The target is a DOMON-like domain-containing protein from Phenylobacterium sp.

Target sequence: MKLAPLTCHPNTPSIITAVEVEMGRPQPAVLALRYRVTDPKRALVIPPAAVGERRDDLWKRTCFEAFICIPGGEAYYELNLSPSTHWAAYRFDSFRAGMADADGIISPRLDWLKTDNGFELRTLTDLSGMAGLPLDAPWRLGLTAVIEDGPDQLSYWALTHPPGVQDFHNAEGWTAEV

Starting minibinder: DEEQREMTERILGSAFSIIRREGLESLSKDTAWVFLLALETFAEDDTEEYRRLAAALREVVSQ

In silico complex, binder last:
Amino acid sequence: MKLAPLTCHPNTPSIITAVEVEMGRPQPAVLALRYRVTDPKRALVIPPAAVGERRDDLWKRTCFEAFICIPGGEAYYELNLSPSTHWAAYRFDSFRAGMADADGIISPRLDWLKTDNGFELRTLTDLSGMAGLPLDAPWRLGLTAVIEDGPDQLSYWALTHPPGVQDFHNAEGWTAEV
Amino acid sequence: DEEQREMTERILGSAFSIIRREGLESLSKDTAWVFLLALETFAEDDTEEYRRLAAALREVVSQ
């Protein structure tokens, strides 16, 4: 898969030039994600670097996300991956319901890099502990980003925004397969 | 952190196995970039073998 553009939701305009994502599956249980931000003006607000830990509320600042469908029902996982290298993983029973920390996840490997024209988050996540994810079939994903480019200036970027209210949890927007 | 390191080493071992079995030219750009990402970003060793692999994968990715 080549780098694919995330689309900025029209109701949340941004001065960031582009956000792109590339995904891979180097092992049956391992998800690789690369998010690239094109930002020659250096407008992106970056959460402070940290020793990476599981943290809630990462989406309140610049944060990259993946939604992972659990086949056979309405349940899904959400990964939140911060430029700080903090991370979170949740399981939902259905649309925004039954939220809990995802059991059994190994801390993702995250690296945040400055590039010539912006930034890049590189990630490897071992999902072998994620109940319900098949090791022998494709995964269906929603790939998104929350982008902060000024005080209280958040924009919402996704591969696909379904019609209506902006909502990354809307599975009609989970159009990637890996 | 030991589990993270082992994940990276499994990915790199797979890369060496595929290349040995099928040759570097068998890799698509999509496959090569994932191996390169794991190697350049997360490999903790800096061996001559890893440096040669990175150079080879960069050639595939850049074509």

All structures and outcomes here are computed, and none has been tested experimentally.

The first step makes Leu37Ile and Glu44Pro in the binder, and the predicted binding call is a large loss. Leu37, on helix 2, lies against the target's Arg34, Arg122 and Leu124, while Glu44, in the following loop, forms a salt bridge with its Arg109. Isoleucine branches nearer the backbone and proline has no charge, so either could matter, but the variant cannot be placed reliably.

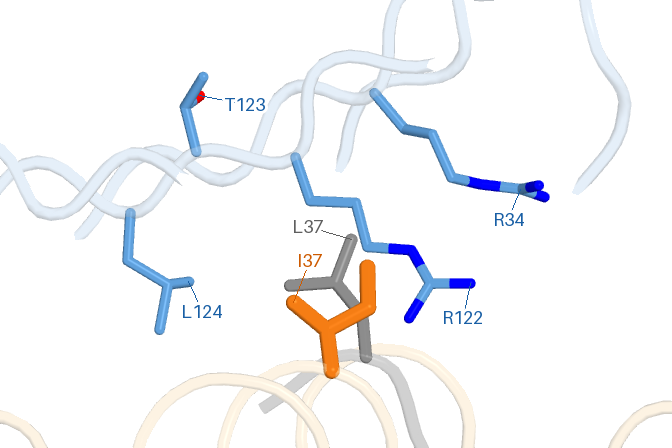
Leu37Ile near target Arg34, Arg122 and Leu124, with the old side chain gray, the new one orange and target residues blue. The close-ups each come from a single predicted structure, whose polar contacts are dashed; the text follows the consensus of the predictions, so the two can differ.

For the Gln4Leu, Thr8Gln, Leu37Asp variant, predicted affinity declines sharply. On helix 1, Gln4 hydrogen-bonds to the target backbone at Ser107 and Pro108, and Thr8 to Arg109. Leucine's side chain cannot make such bonds, and aspartate brings charge near the target's greasy Leu124. No dependable complex emerges to separate these possibilities.

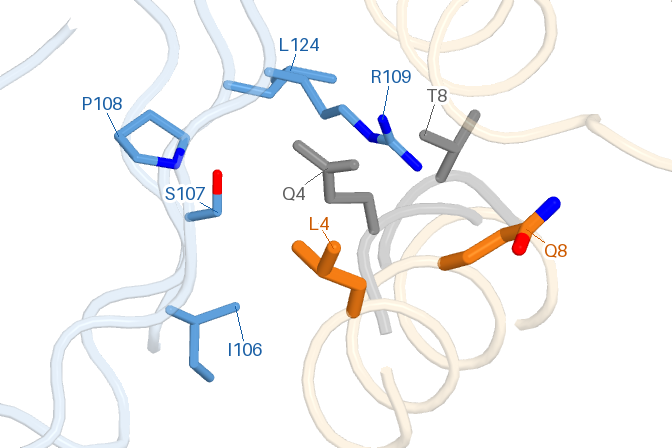
Gln4Leu and Thr8Gln near target Ser107, Pro108 and Arg109.

With Arg5Met and Leu37Val, modelled binding shows a large decrease, and the binder's position is uncertain. Arg5 only grazes the target's Arg109, so suspicion falls on valine, which may be too short to cover leucine's patch.

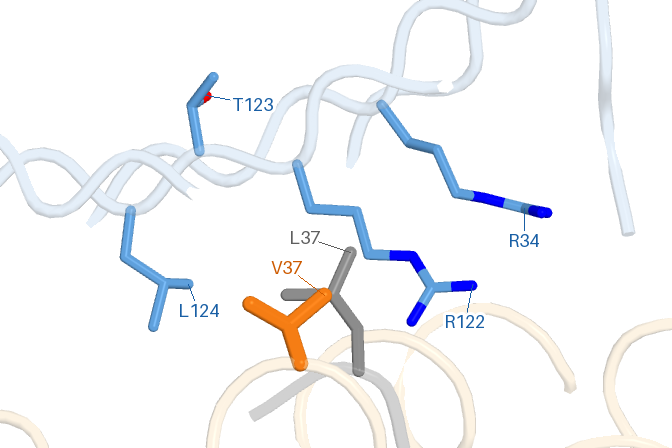
Leu37Val near target Arg34, Arg122 and Leu124.

What Arg10Leu, Asp30Glu and Glu44Asp do to predicted binding is weaken it. Leu10 touches the target's Gln27 but gives up arginine's salt bridge with Asp126. Glu30 stays against the target's Met1 without aspartate's hydrogen bond to its backbone. Asp44 preserves the Arg109 salt bridge, making the two other edits likelier causes.

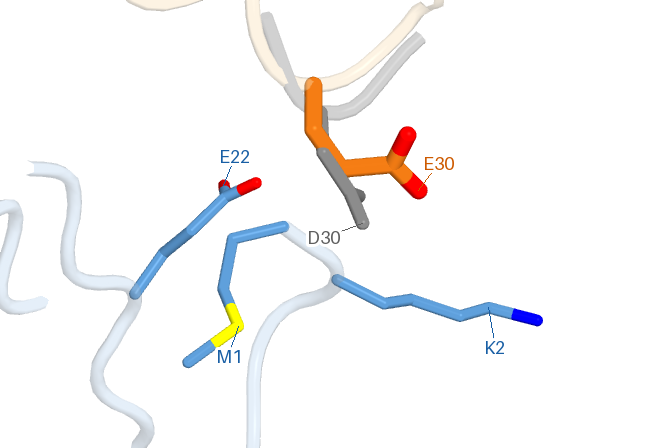
Asp30Glu near target Met1, Lys2 and Glu22.

The computed call for Asp30Gly, Leu37Phe and Glu44Asp is a large loss. Glycine removes the side chain that meets the target's Met1 and may loosen helix 2, while phenylalanine adds bulk beside its Arg122 and Leu124. Without a trustworthy pose, no single edit can be blamed.

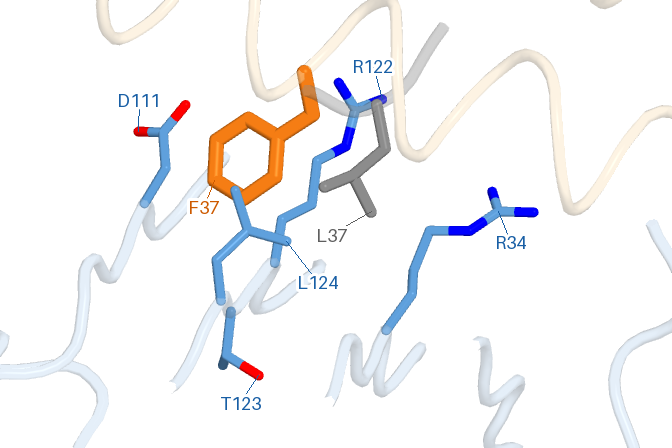
Leu37Phe near target Arg34, Arg122 and Leu124.

For Met7His, Phe42Trp and Glu44Val, expected affinity falls steeply, with no credible docking. Met7 rests among the target's Val30, Arg109, Leu124 and Asp126, and Phe42 spans two target strands, at Arg109 to Asp111 and Arg122 to Leu124. Histidine may be too polar and tryptophan too large, and valine cannot form a salt bridge.

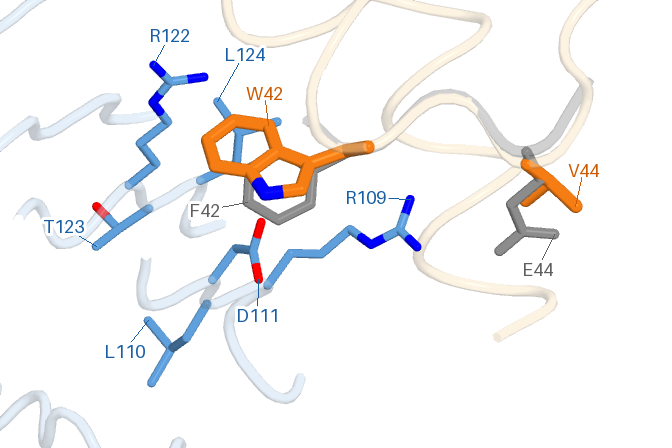
Phe42Trp and Glu44Val laid onto the earlier design's pose, near target Arg109, Asp111 and Leu124.

Ile11Val and Thr31Asn bring an increase in predicted binding. On helix 1, the smaller Val11 keeps the target's Pro26 and trades Gln27 and Leu124 for Val30. Binder Arg10 gains a backbone hydrogen bond with Gln27, perhaps because the helix settles differently. Position 31 has no lasting target contact before or after, so valine is the likelier contributor. Both edits carry forward into the current lead.

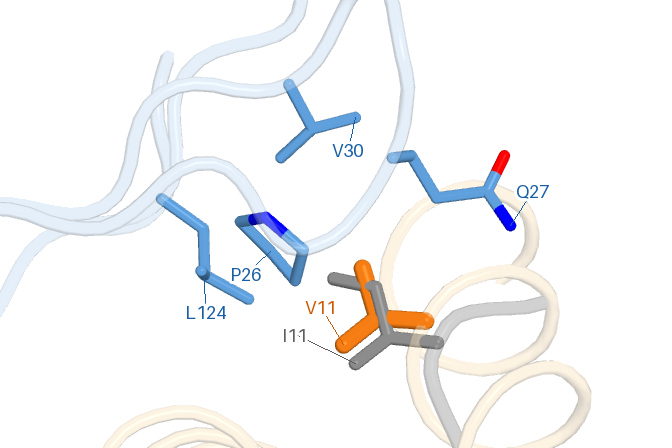
Ile11Val near target Pro26, Gln27, Val30 and Leu124.

Together, Asp1Tyr, Ala38Lys and Phe42Asn greatly weaken modelled binding, leaving no reliable pose. Asp1 only brushes the target's Ser107, and Ala38 its Leu124. Lysine may crowd that nonpolar spot, and small, polar asparagine probably cannot replace the broad ring of Phe42.

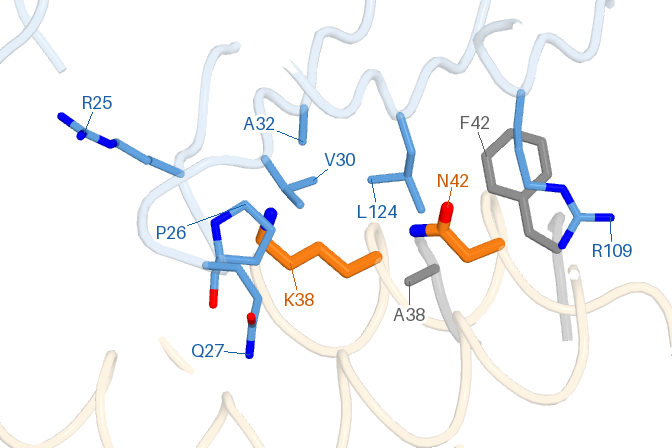
Phe42Asn and Ala38Lys laid onto the earlier design's pose, near target Val30, Arg109 and Leu124.

The predicted call for Val11Leu, Thr41Tyr and Phe42Gln is a large loss. Leucine enlarges the side chain against the target's Pro26 and Val30, tyrosine puts a ring where threonine hydrogen-bonds to its Arg122, and glutamine removes the ring at 42. Crowding and lost packing are both plausible, but the complex is too uncertain to tell.

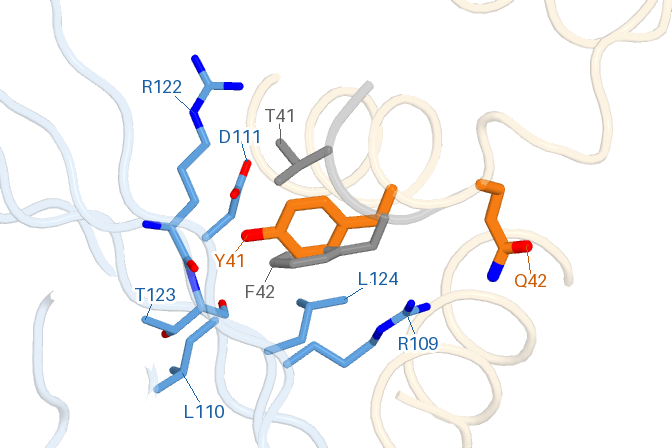
Phe42Gln and Thr41Tyr laid onto the earlier design's pose, near target Arg109, Asp111 and Arg122.

For the Gly13Asp, Leu37Phe, Thr41Ala variant, computed affinity declines. Position 13 stays clear of the target, and Ala41 loses threonine's hydrogen bond to Arg122. Phe37 leaves the target's Arg34 and reaches Arg109, Asp111 and Thr123, the patch Phe42 covers in the current lead. This suggests that helix 2 has slipped. Binder Thr8 also loses its bond to Arg109.

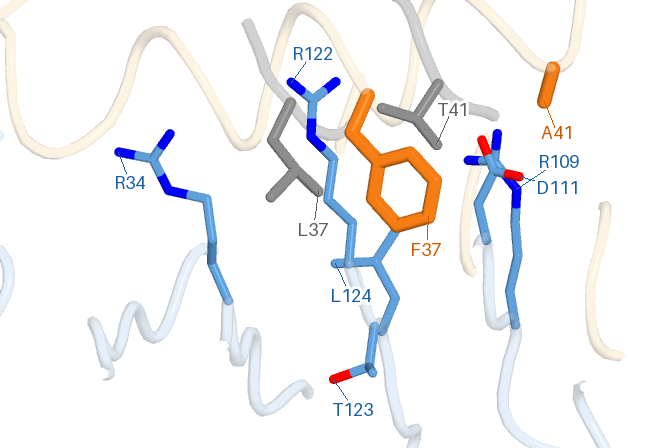
Leu37Phe and Thr41Ala near target Arg109, Asp111, Arg122 and Leu124.

Arg10Lys and Ser14Leu give a large decrease in predicted binding. Lys10 keeps the backbone hydrogen bond with the target's Gln27 but loses the Asp126 salt bridge, so positive charge alone seems insufficient. Further along helix 1, Leu14 gives up serine's hydrogen bond to Gln27 and only skims that loop.

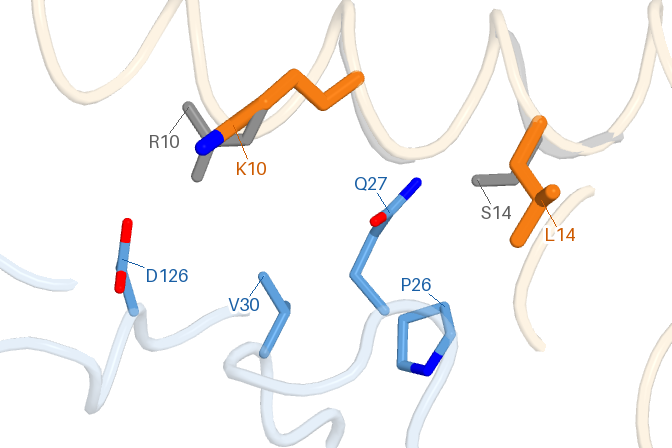
Arg10Lys and Ser14Leu near target Pro26, Gln27 and Asp126.

What Met7Phe and Thr41Ser do to modelled binding is strengthen it. Phe7 keeps methionine's target neighbors, including Val30 and Leu124, and also reaches Ile106, suggesting that a ring fills this largely nonpolar hollow better. Ser41 retains the hydrogen bond to the target's Arg122 and adds one to Asp111. Binder Phe42 loses its backbone bond with Arg109, yet the pair wins overall, and both edits join the current lead.

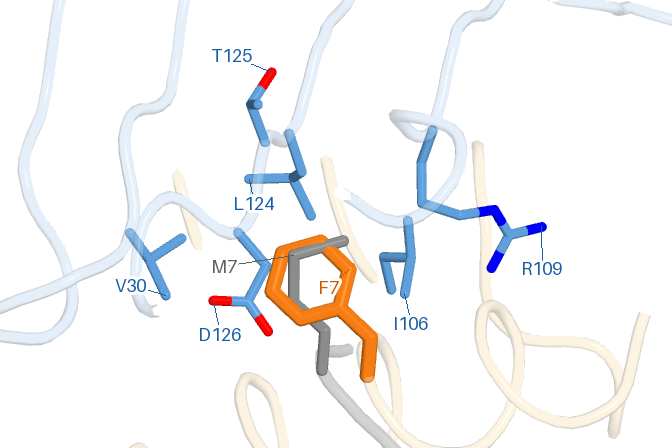
Met7Phe near target Val30, Ile106, Arg109 and Leu124.

The computed call for Val34Ala and Phe35Leu is a loss. Both smaller side chains on helix 2 still meet the target's Pro26, but Ala34 no longer reaches its Ala32. Binder Arg10 and Ser14 also lose contacts with Gln27, so reduced bulk may unsettle the fit around this target loop.

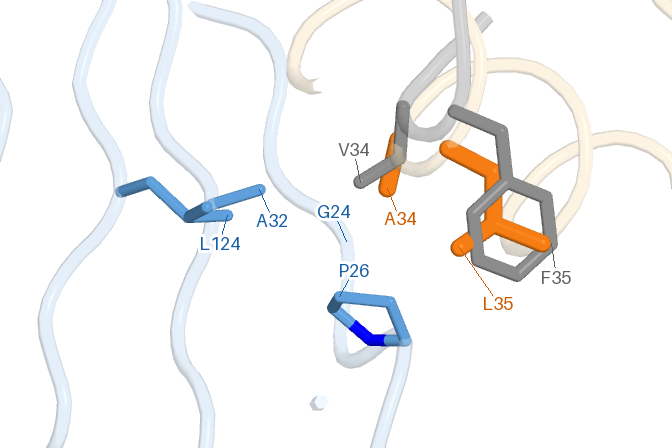
Val34Ala and Phe35Leu near target Gly24, Pro26 and Ala32.

For Ser26Gly, Val34Ala and Leu37Phe, predicted affinity improves. Binder position 26, in a loop, stays away from the target. Ala34 now lies against the target's Gly24 and Pro26, while Phe37 covers its Ala32, Leu33, Arg34 and Arg122, leaving Leu124 to binder Ala38. Ala34 and Phe37 each appeared in losing variants without the other, so alanine may free room that the ring fills, though the accompanying edits differ too. All three enter the current lead.

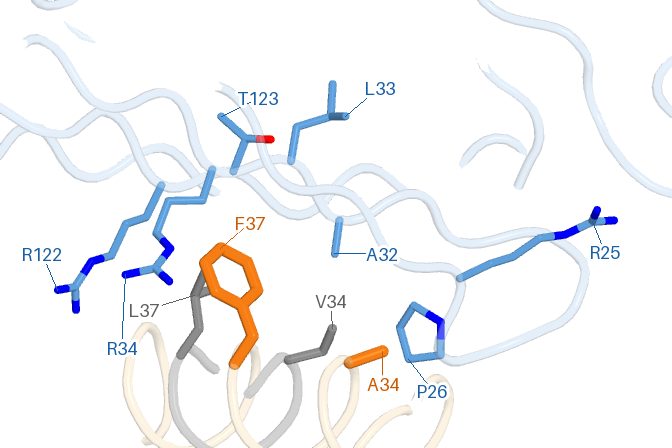
Leu37Phe and Val34Ala near target Pro26, Ala32, Arg34 and Arg122.

With Glu3Met and Gln4Glu, modelled binding shows essentially no change. Met3 loses contact with the target's Ile106. Glu4 drops the hydrogen bond to Pro108 but stays against Arg109, whose positive charge may compensate. Neither edit is kept.

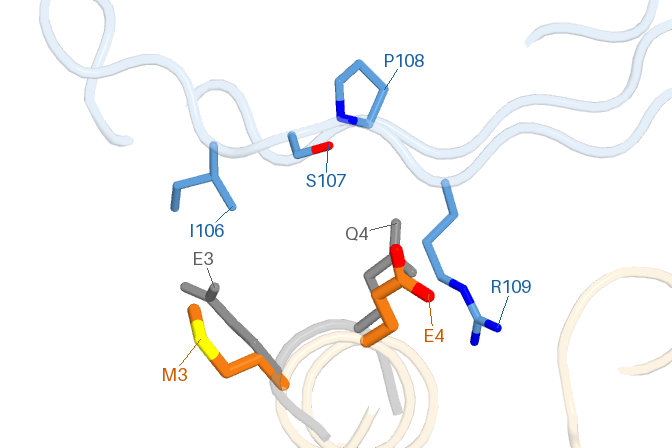
Gln4Glu and Glu3Met near target Ile106, Pro108 and Arg109.

The best design carries Met7Phe, Ile11Val, Ser26Gly, Thr31Asn, Val34Ala, Leu37Phe and Thr41Ser. Its interface is modelled with confidence, and it is predicted to bind far better than the start.

Final minibinder: DEEQREFTERVLGSAFSIIRREGLEGLSKDNAWAFLFALESFAEDDTEEYRRLAAALREVVSQ

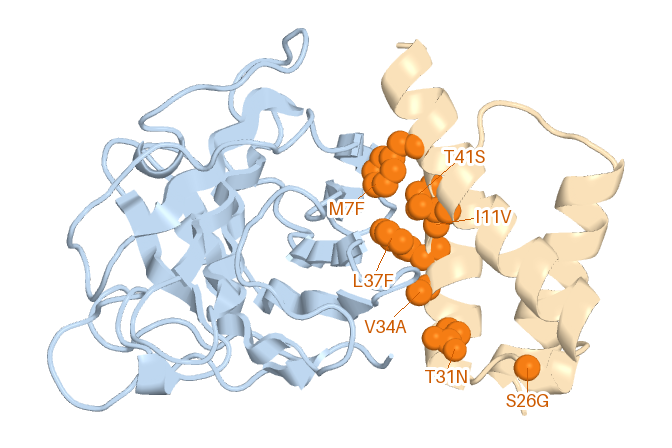
The final complex, with the target pale blue, the binder pale orange and side chains that differ from the start as orange spheres.

For this target, the predictions favor two helices laying nonpolar side chains across the strands around its Leu124. Phenylalanine suits binder positions 7 and 42, and also 37 when alanine occupies 34. Smaller residues fit between the rings: valine at 11, alanine at 38 and serine at 41. Binder Trp33 covers the target's Glu22 to Gly24, and Phe35 meets its Pro26. Around this core, the favored polar pairs are binder Arg10 with target Asp126, Ser14 with Gln27, Asp30 with the Met1 backbone, and Thr8 and an acidic residue at 44 with Arg109.

The predictions argue against replacing Phe42 or Arg10, putting isoleucine, valine or aspartate at 37, removing the charge at 44, or adding bulk at 14, 38 or 41. Because every step combines edits, these preferences are inferred from combinations and may not hold for each edit alone.